# Nanobody design against biotin carboxyl carrier protein

A lysine flanked by two methionines marks this site: it carries biotin in the target, the biotin carboxyl carrier protein subunit of bacterial acetyl-CoA carboxylase. All structures here are computed, and every effect on binding is a prediction, not a measurement.

Target: MKNYTITVNGNVYDVTVEETGSTPSTASAPRRAAAPAAAAPKAAAPAGAGSIKVEAGAAGKVFKLEAKVGDAVKKGDTLLILEIMKMETPVVAPQDGTVASIDVAVGDSVESGALLATLN

Starting nanobody, numbered sequentially rather than by an antibody scheme: QVQLQESGGGLVQAGGSLRLSCAASGNIYSINAEGWYRQAPGKERELVAGINSLGTIKYADSVKGRFTISRDNAKNTVYLQMNSLKPEDTAVYYCAVIVLYYGSTVLPYPYWGQGTQVTVSS

Here is the predicted structure of the unmutated complex.
Amino acid sequence: MKNYTITVNGNVYDVTVEETGSTPSTASAPRRAAAPAAAAPKAAAPAGAGSIKVEAGAAGKVFKLEAKVGDAVKKGDTLLILEIMKMETPVVAPQDGTVASIDVAVGDSVESGALLATLN
Amino acid sequence: QVQLQESGGGLVQAGGSLRLSCAASGNIYSINAEGWYRQAPGKERELVAGINSLGTIKYADSVKGRFTISRDNAKNTVYLQMNSLKPEDTAVYYCAVIVLYYGSTVLPYPYWGQGTQVTVSS
């Protein structure tokens, strides 16, 4: 009779104990690993290592990387520069943290919504 | 939401000058890049001048030495000073800004002004 929200290996599950505990969770749960998310094209499989995702707001090309994995950053610090509509556009940290991953390389083309970096 | 207010276009004789202004307002955390684009009839829209939050400025080759982009941070306004205008500069000029909203972890899509006509007569 209890609901739990559990994050395992980057997957978030809502678990309900059904029938007094004799049934696998509803969640049907995707045994998680079995969730459609595993096969789904949605954002089910983000590539980044950190909990805070920095995503492209528009299509562009990676012009320069400024931050490296392990760097401590403050809100507003430049992480990388995209070329959007021929303009060099800084992508900045949305909050203080430590860079957990850089998920793109100089010269990459990205679409709107693409993961660029993650922070912790 | 971001609103852009453009002004300064019009008709001018070749060799003359105009200054375009674009004031941005709305729910803006930062302006990461901004600039002016133009589109002449039958042509694709092209970047004329851009400036970003790091101070990097870029001009189209056709306007270097004649146009100057500048920004008034207090007014959130970008200007394009256009000197030594040529008939070839005749186009609709569009202001564009690329902004980050408060609380966003996603770099926002660019916003465009409605455009202002610049006509340079010979």

Initially, binder A33, Y37, L47, I98, P110 and W112 surround the target's M85–K86–M87 loop. Binder N32 and N52 hydrogen-bond to the backbone of target P90 and E88, respectively, while CDR3 pairs its backbone with target E55 and G57. Mutations always refer to the binder, and each step is made from, and compared with, the best design so far.

## The methionine loop and the CDR3 backbone

Step 1. G50L+I98V appears detrimental to predicted binding. In CDR2, L50 presses against target M87, which glycine only grazed. In CDR3, the shorter V98 keeps target T89 but loses I84 and M87. Framework contacts with both methionines also lapse, so the added bulk seems a poor substitute for the original packing.

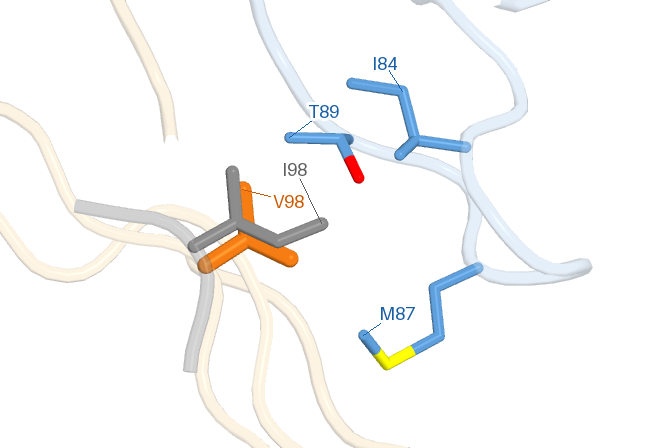
I98V beside target I84, M87 and T89, with the old side chain gray, the new one orange and target residues blue. Each close-up shows one of several predicted models, with close polar atoms joined by dashes; only those that persist from model to model count as bonds in the text.

Step 2. Following V106F+P108L, predicted binding is enhanced, and both mutations are carried forward. These CDR3 positions previously made only glancing contact. The binder now resettles, with F106 lying against target I52, V54 and P94 and pairing its backbone with K53 and E55. Binder L108 meets target I84 and T89 and forms backbone hydrogen bonds with E55 and G57. Leucine supplies the amide hydrogen that proline lacks, and phenylalanine covers a nonpolar patch, so either may contribute.

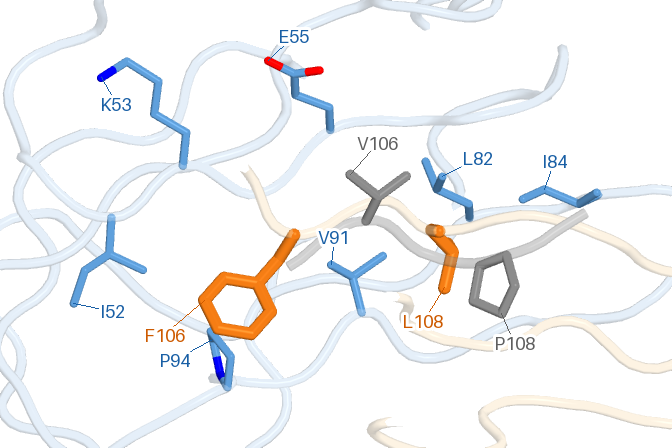
V106F+P108L among target I52, K53, E55, I84 and P94.

Step 3. Due to G35P+N52I, the modelled interaction is severely undermined. P35 in CDR1 and I52 in CDR2 both lean on target M87, but isoleucine cannot reproduce asparagine's hydrogen bond to the backbone of target E88. The binder moves, and its Y37 and I98 lose target M87, suggesting crowding around that methionine.

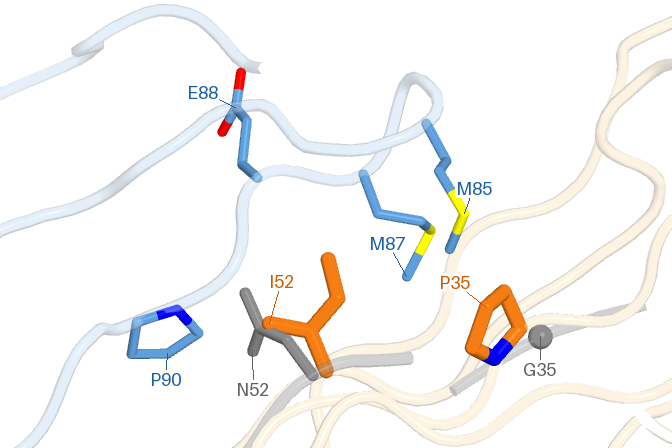
G35P+N52I around target M85, M87, E88 and P90.

Step 4. The S104G+L107R mutant shows enhanced predicted binding and becomes the best design so far. In CDR3, R107 keeps leucine's contacts with target E55 and G57, adds A56, and forms a salt bridge with E55. Charge pairing is a plausible reason. Binder position 104 has no lasting contact before or after, although glycine could help the loop turn.

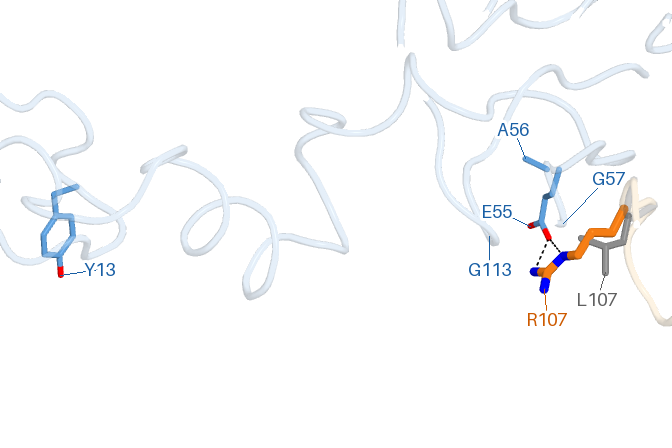
L107R beside target E55, A56 and G57.

## The nonpolar surfaces around target P94 and T89

Step 5. Following A33G+F106L, the binder is expected to bind much more weakly. Removing the A33 methyl group in CDR1 leaves little contact with target M87 and T89. Binder L106 retains the backbone pairing and reaches target V54 and P94, but no longer I52. Both mutations remove nonpolar surface, and their costs cannot be separated.

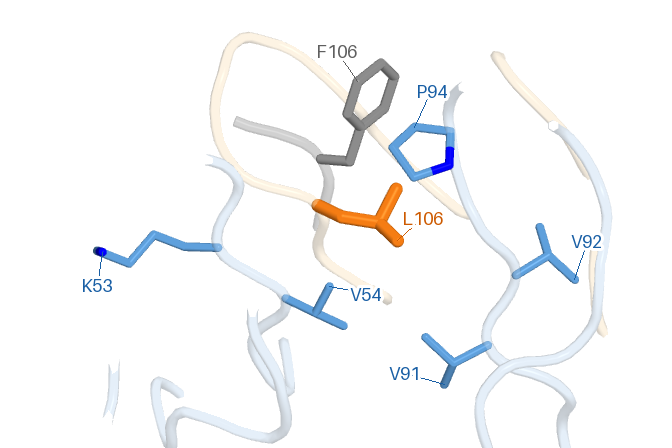
F106L near target K53, V54 and P94, with the old binder laid onto the new pose.

Step 6. In this model, I98T+L100I appears to leave the binder worse at binding the target. The smaller, polar T98 retains target T89 but gives up I84, M85 and M87. Nearby in CDR3, I100 settles against target V92, which leucine only brushed. As in step 1, shortening binder I98 accompanies a loss, suggesting that its reach matters.

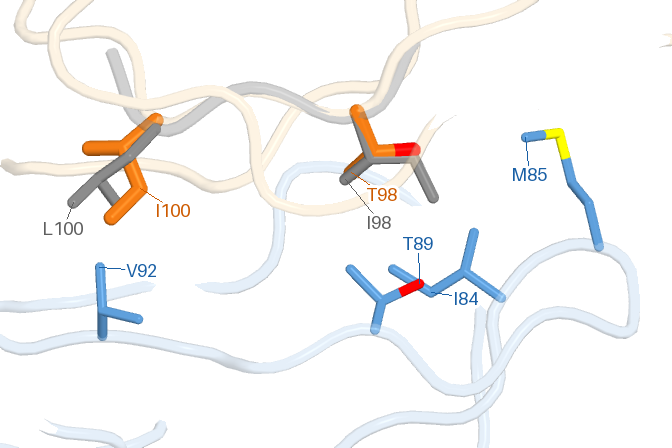
I98T+L100I with target I84, M85, T89 and V92, with the old binder superimposed on the new pose.

Step 7. Y29G+F106K appears highly detrimental to predicted binding. In CDR1, G29 abandons tyrosine's contacts with target K75 and P94, including a hydrogen bond to the P94 backbone. Binder K106 touches the same residues as phenylalanine, so contacts alone reveal no defect there. A flexible, charged chain probably suits this nonpolar patch less well than a ring.

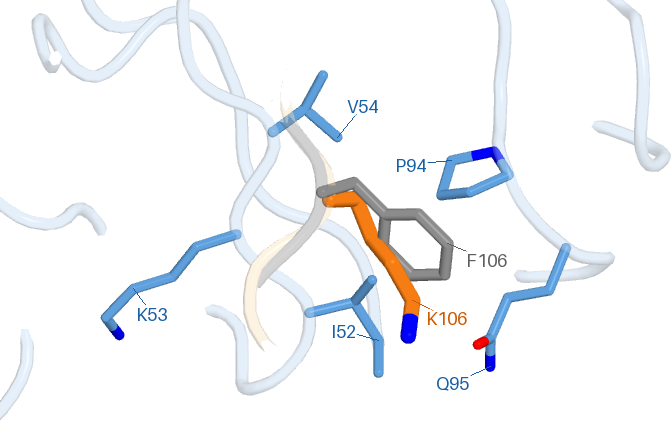
F106K against target I52, K53, V54 and P94.

Step 8. Following S53R+F106M, predicted binding is sharply reduced. In CDR2, R53 reaches target P90 and V92, where serine only skimmed P90. Binder M106 keeps the backbone pairing but loses target I52, and binder T105 loses its hydrogen bond to target E55. Hydrophobic character alone may not be enough at position 106, although the arginine could also be costly.

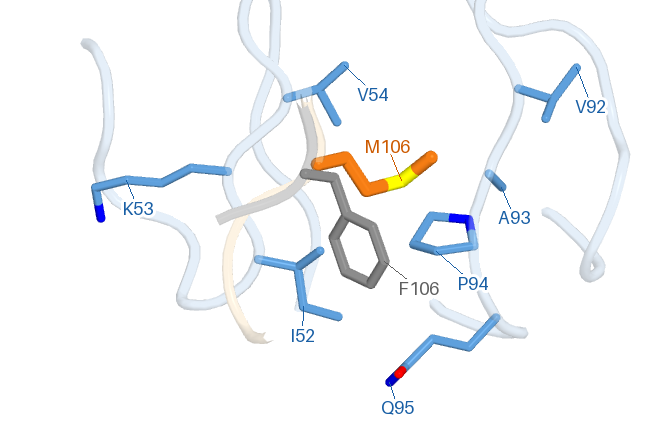
F106M beside target I52, V54, V92 and P94.

## The CDR3 flanks and CDR1

Step 9. With R107F+P110F, the modelled interaction is essentially undisturbed, and the pair is not carried forward. Binder F107 still touches target E55 but has no salt bridge, while binder F110 keeps target M85 and trades A58 for I84. Either the salt bridge is dispensable or the new packing offsets its loss.

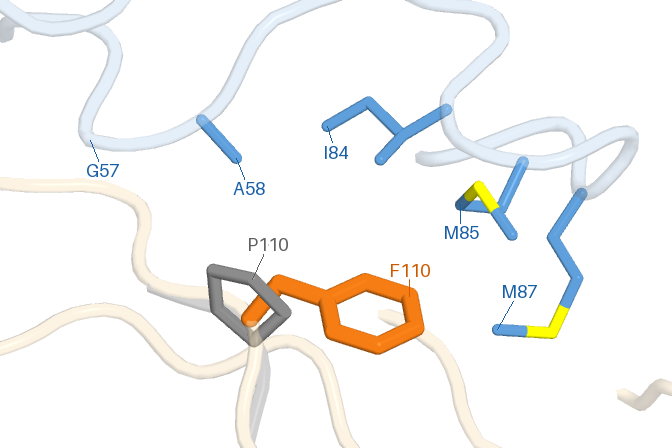
P110F among target A58, I84 and M85.

Step 10. The Y29H+F106L mutant shows greatly diminished predicted binding. Binder H29 fails to hold target K75 and P94, and L106 again falls short of target I52. Binder Y102 moves against target I52 and P94, apparently without making up the difference.

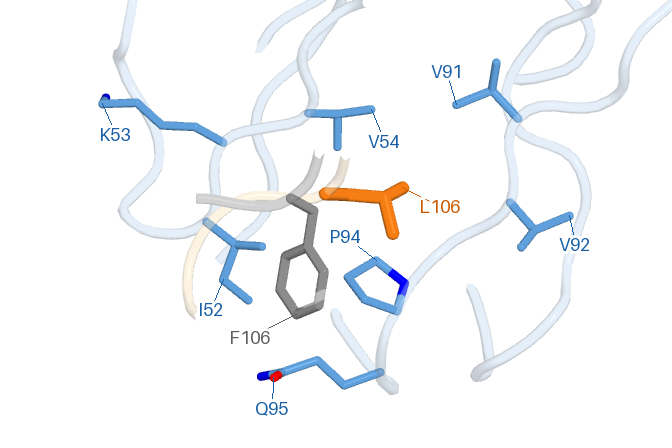
F106L with target I52, K53, V54 and P94.

Step 11. Following G35T+Y109H, the binder is expected to bind more weakly. In CDR3, H109 touches target G57 just as tyrosine did. Binder T35 gains contact with target M87, while binder A33, L47 and I98 all lose it. This echoes step 3: a side chain at position 35 seems to displace the methionine's existing partners.

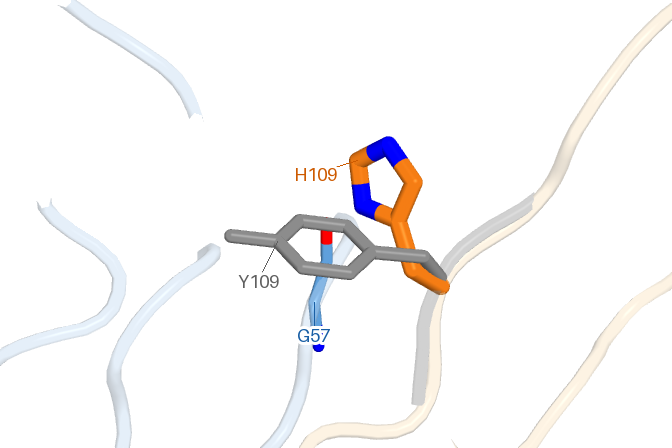
Y109H beside target G57, with the old binder overlaid on the new pose.

Step 12. In this model, Y29I+K58Y appears to leave binding about the same, and neither mutation is kept. Binder I29 lets go of target K75 and P94, and Y58 in CDR2 loses lysine's faint contact with target K86. Binder Y29 thus looks replaceable, which points toward position 106 as the main cost in steps 7 and 10, though those place different residues at 29.

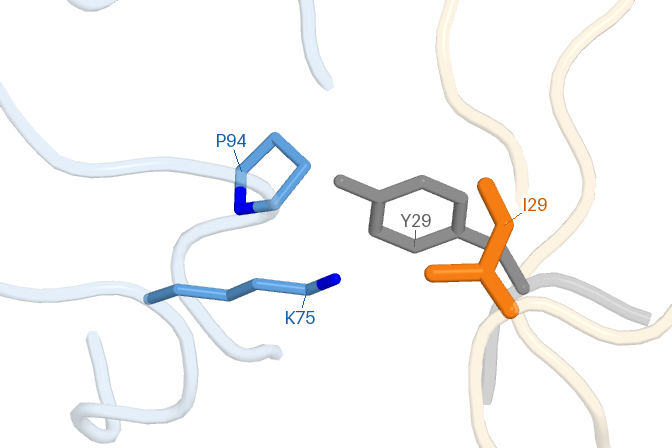
Y29I near target K75 and P94.

## Backbone contacts along the target's strands

Step 13. N32I+L100F appears strongly detrimental to predicted binding. In CDR1, I32 exchanges a hydrogen bond to the backbone of target P90 for contact with T89. Binder F100 fills out leucine's light contacts with target V54, V92 and P94, while binder Y29 disengages. The missing hydrogen bond, crowding by the new ring, or both may be responsible.

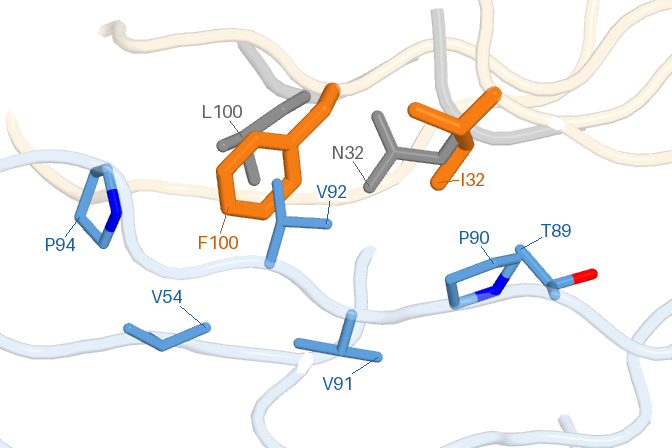
N32I+L100F with target V54, T89, P90, V92 and P94.

Step 14. Following F106V+R107Y, predicted binding is greatly reduced. Binder V106 cannot reach target I52, and Y107 loses the salt bridge with target E55 along with the A56 and G57 contacts. Binder T105 and L108 also lose hydrogen bonds to target E55. Since step 9 tolerates an aromatic residue at 107, the valine is the likelier cause.

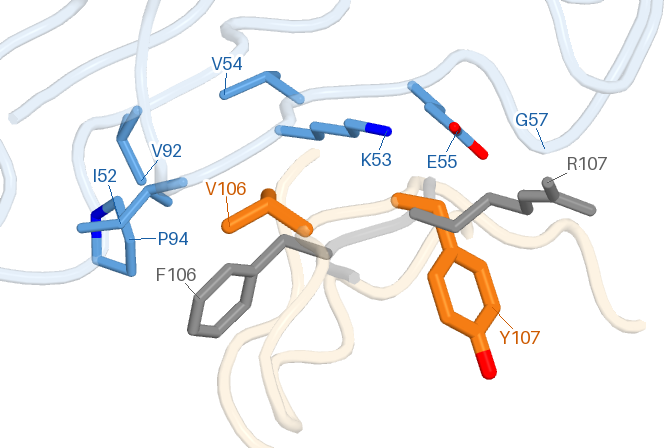
F106V+R107Y along target I52, V54, E55, G57 and P94.

Step 15. Due to G50H+L108P, the modelled interaction is badly undermined. Binder H50 adds contact with target M87 and E88 and hydrogen-bonds to the E88 backbone. Proline at 108, however, forfeits the backbone bonds to target E55 and G57 and only grazes V91. Disrupted strand pairing would fit step 2, but bulk at position 50 also accompanies a loss in step 1.

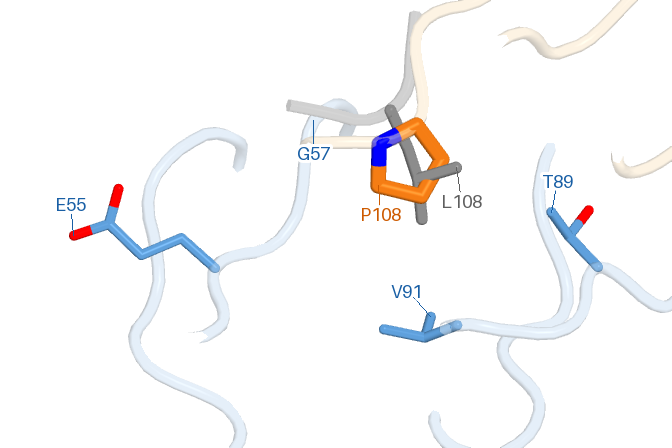
L108P near target E55, G57, T89 and V91, with the old binder laid onto the new pose.

## The whole interface

The best design overall comes from step 4 and carries S104G+V106F+L107R+P108L. It is predicted to bind far better than the starting nanobody, and its interface is modelled with confidence.

Final sequence: QVQLQESGGGLVQAGGSLRLSCAASGNIYSINAEGWYRQAPGKERELVAGINSLGTIKYADSVKGRFTISRDNAKNTVYLQMNSLKPEDTAVYYCAVIVLYYGGTFRLYPYWGQGTQVTVSS

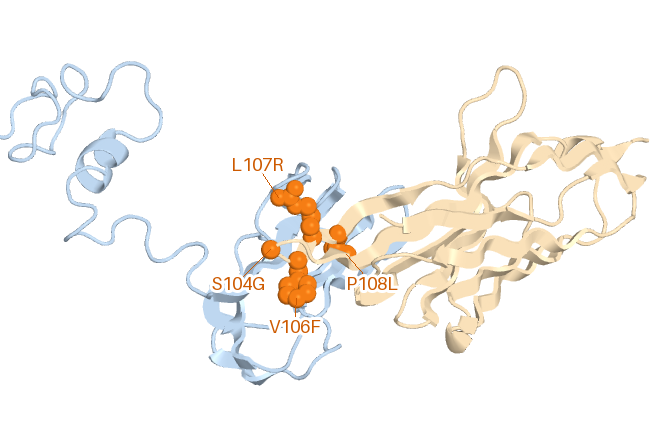
The final complex, with the target pale blue, the binder pale orange and the side chains changed by S104G+V106F+L107R+P108L as orange spheres.

Because the mutations come in pairs, preferences at single positions are inferences. The predictions favor a CDR3 that pairs its backbone with target K53, E55 and G57, with phenylalanine at 106 covering target I52, V54 and P94, and leucine rather than proline at 108. Every pair that replaces F106 fares far worse. Binder R107 complements target E55, though its charge may not be essential, and positions 29, 58 and 110 show some latitude.

Around the target's methionines, the predictions favor keeping the binder's small A33, nonpolar I98 and framework Y37, L47 and W112, with N32 and N52 supplying hydrogen bonds to the target backbone. They argue against shortening I98, making either asparagine hydrophobic, or enlarging G35 or G50, even when the larger residue gains contact with target M87.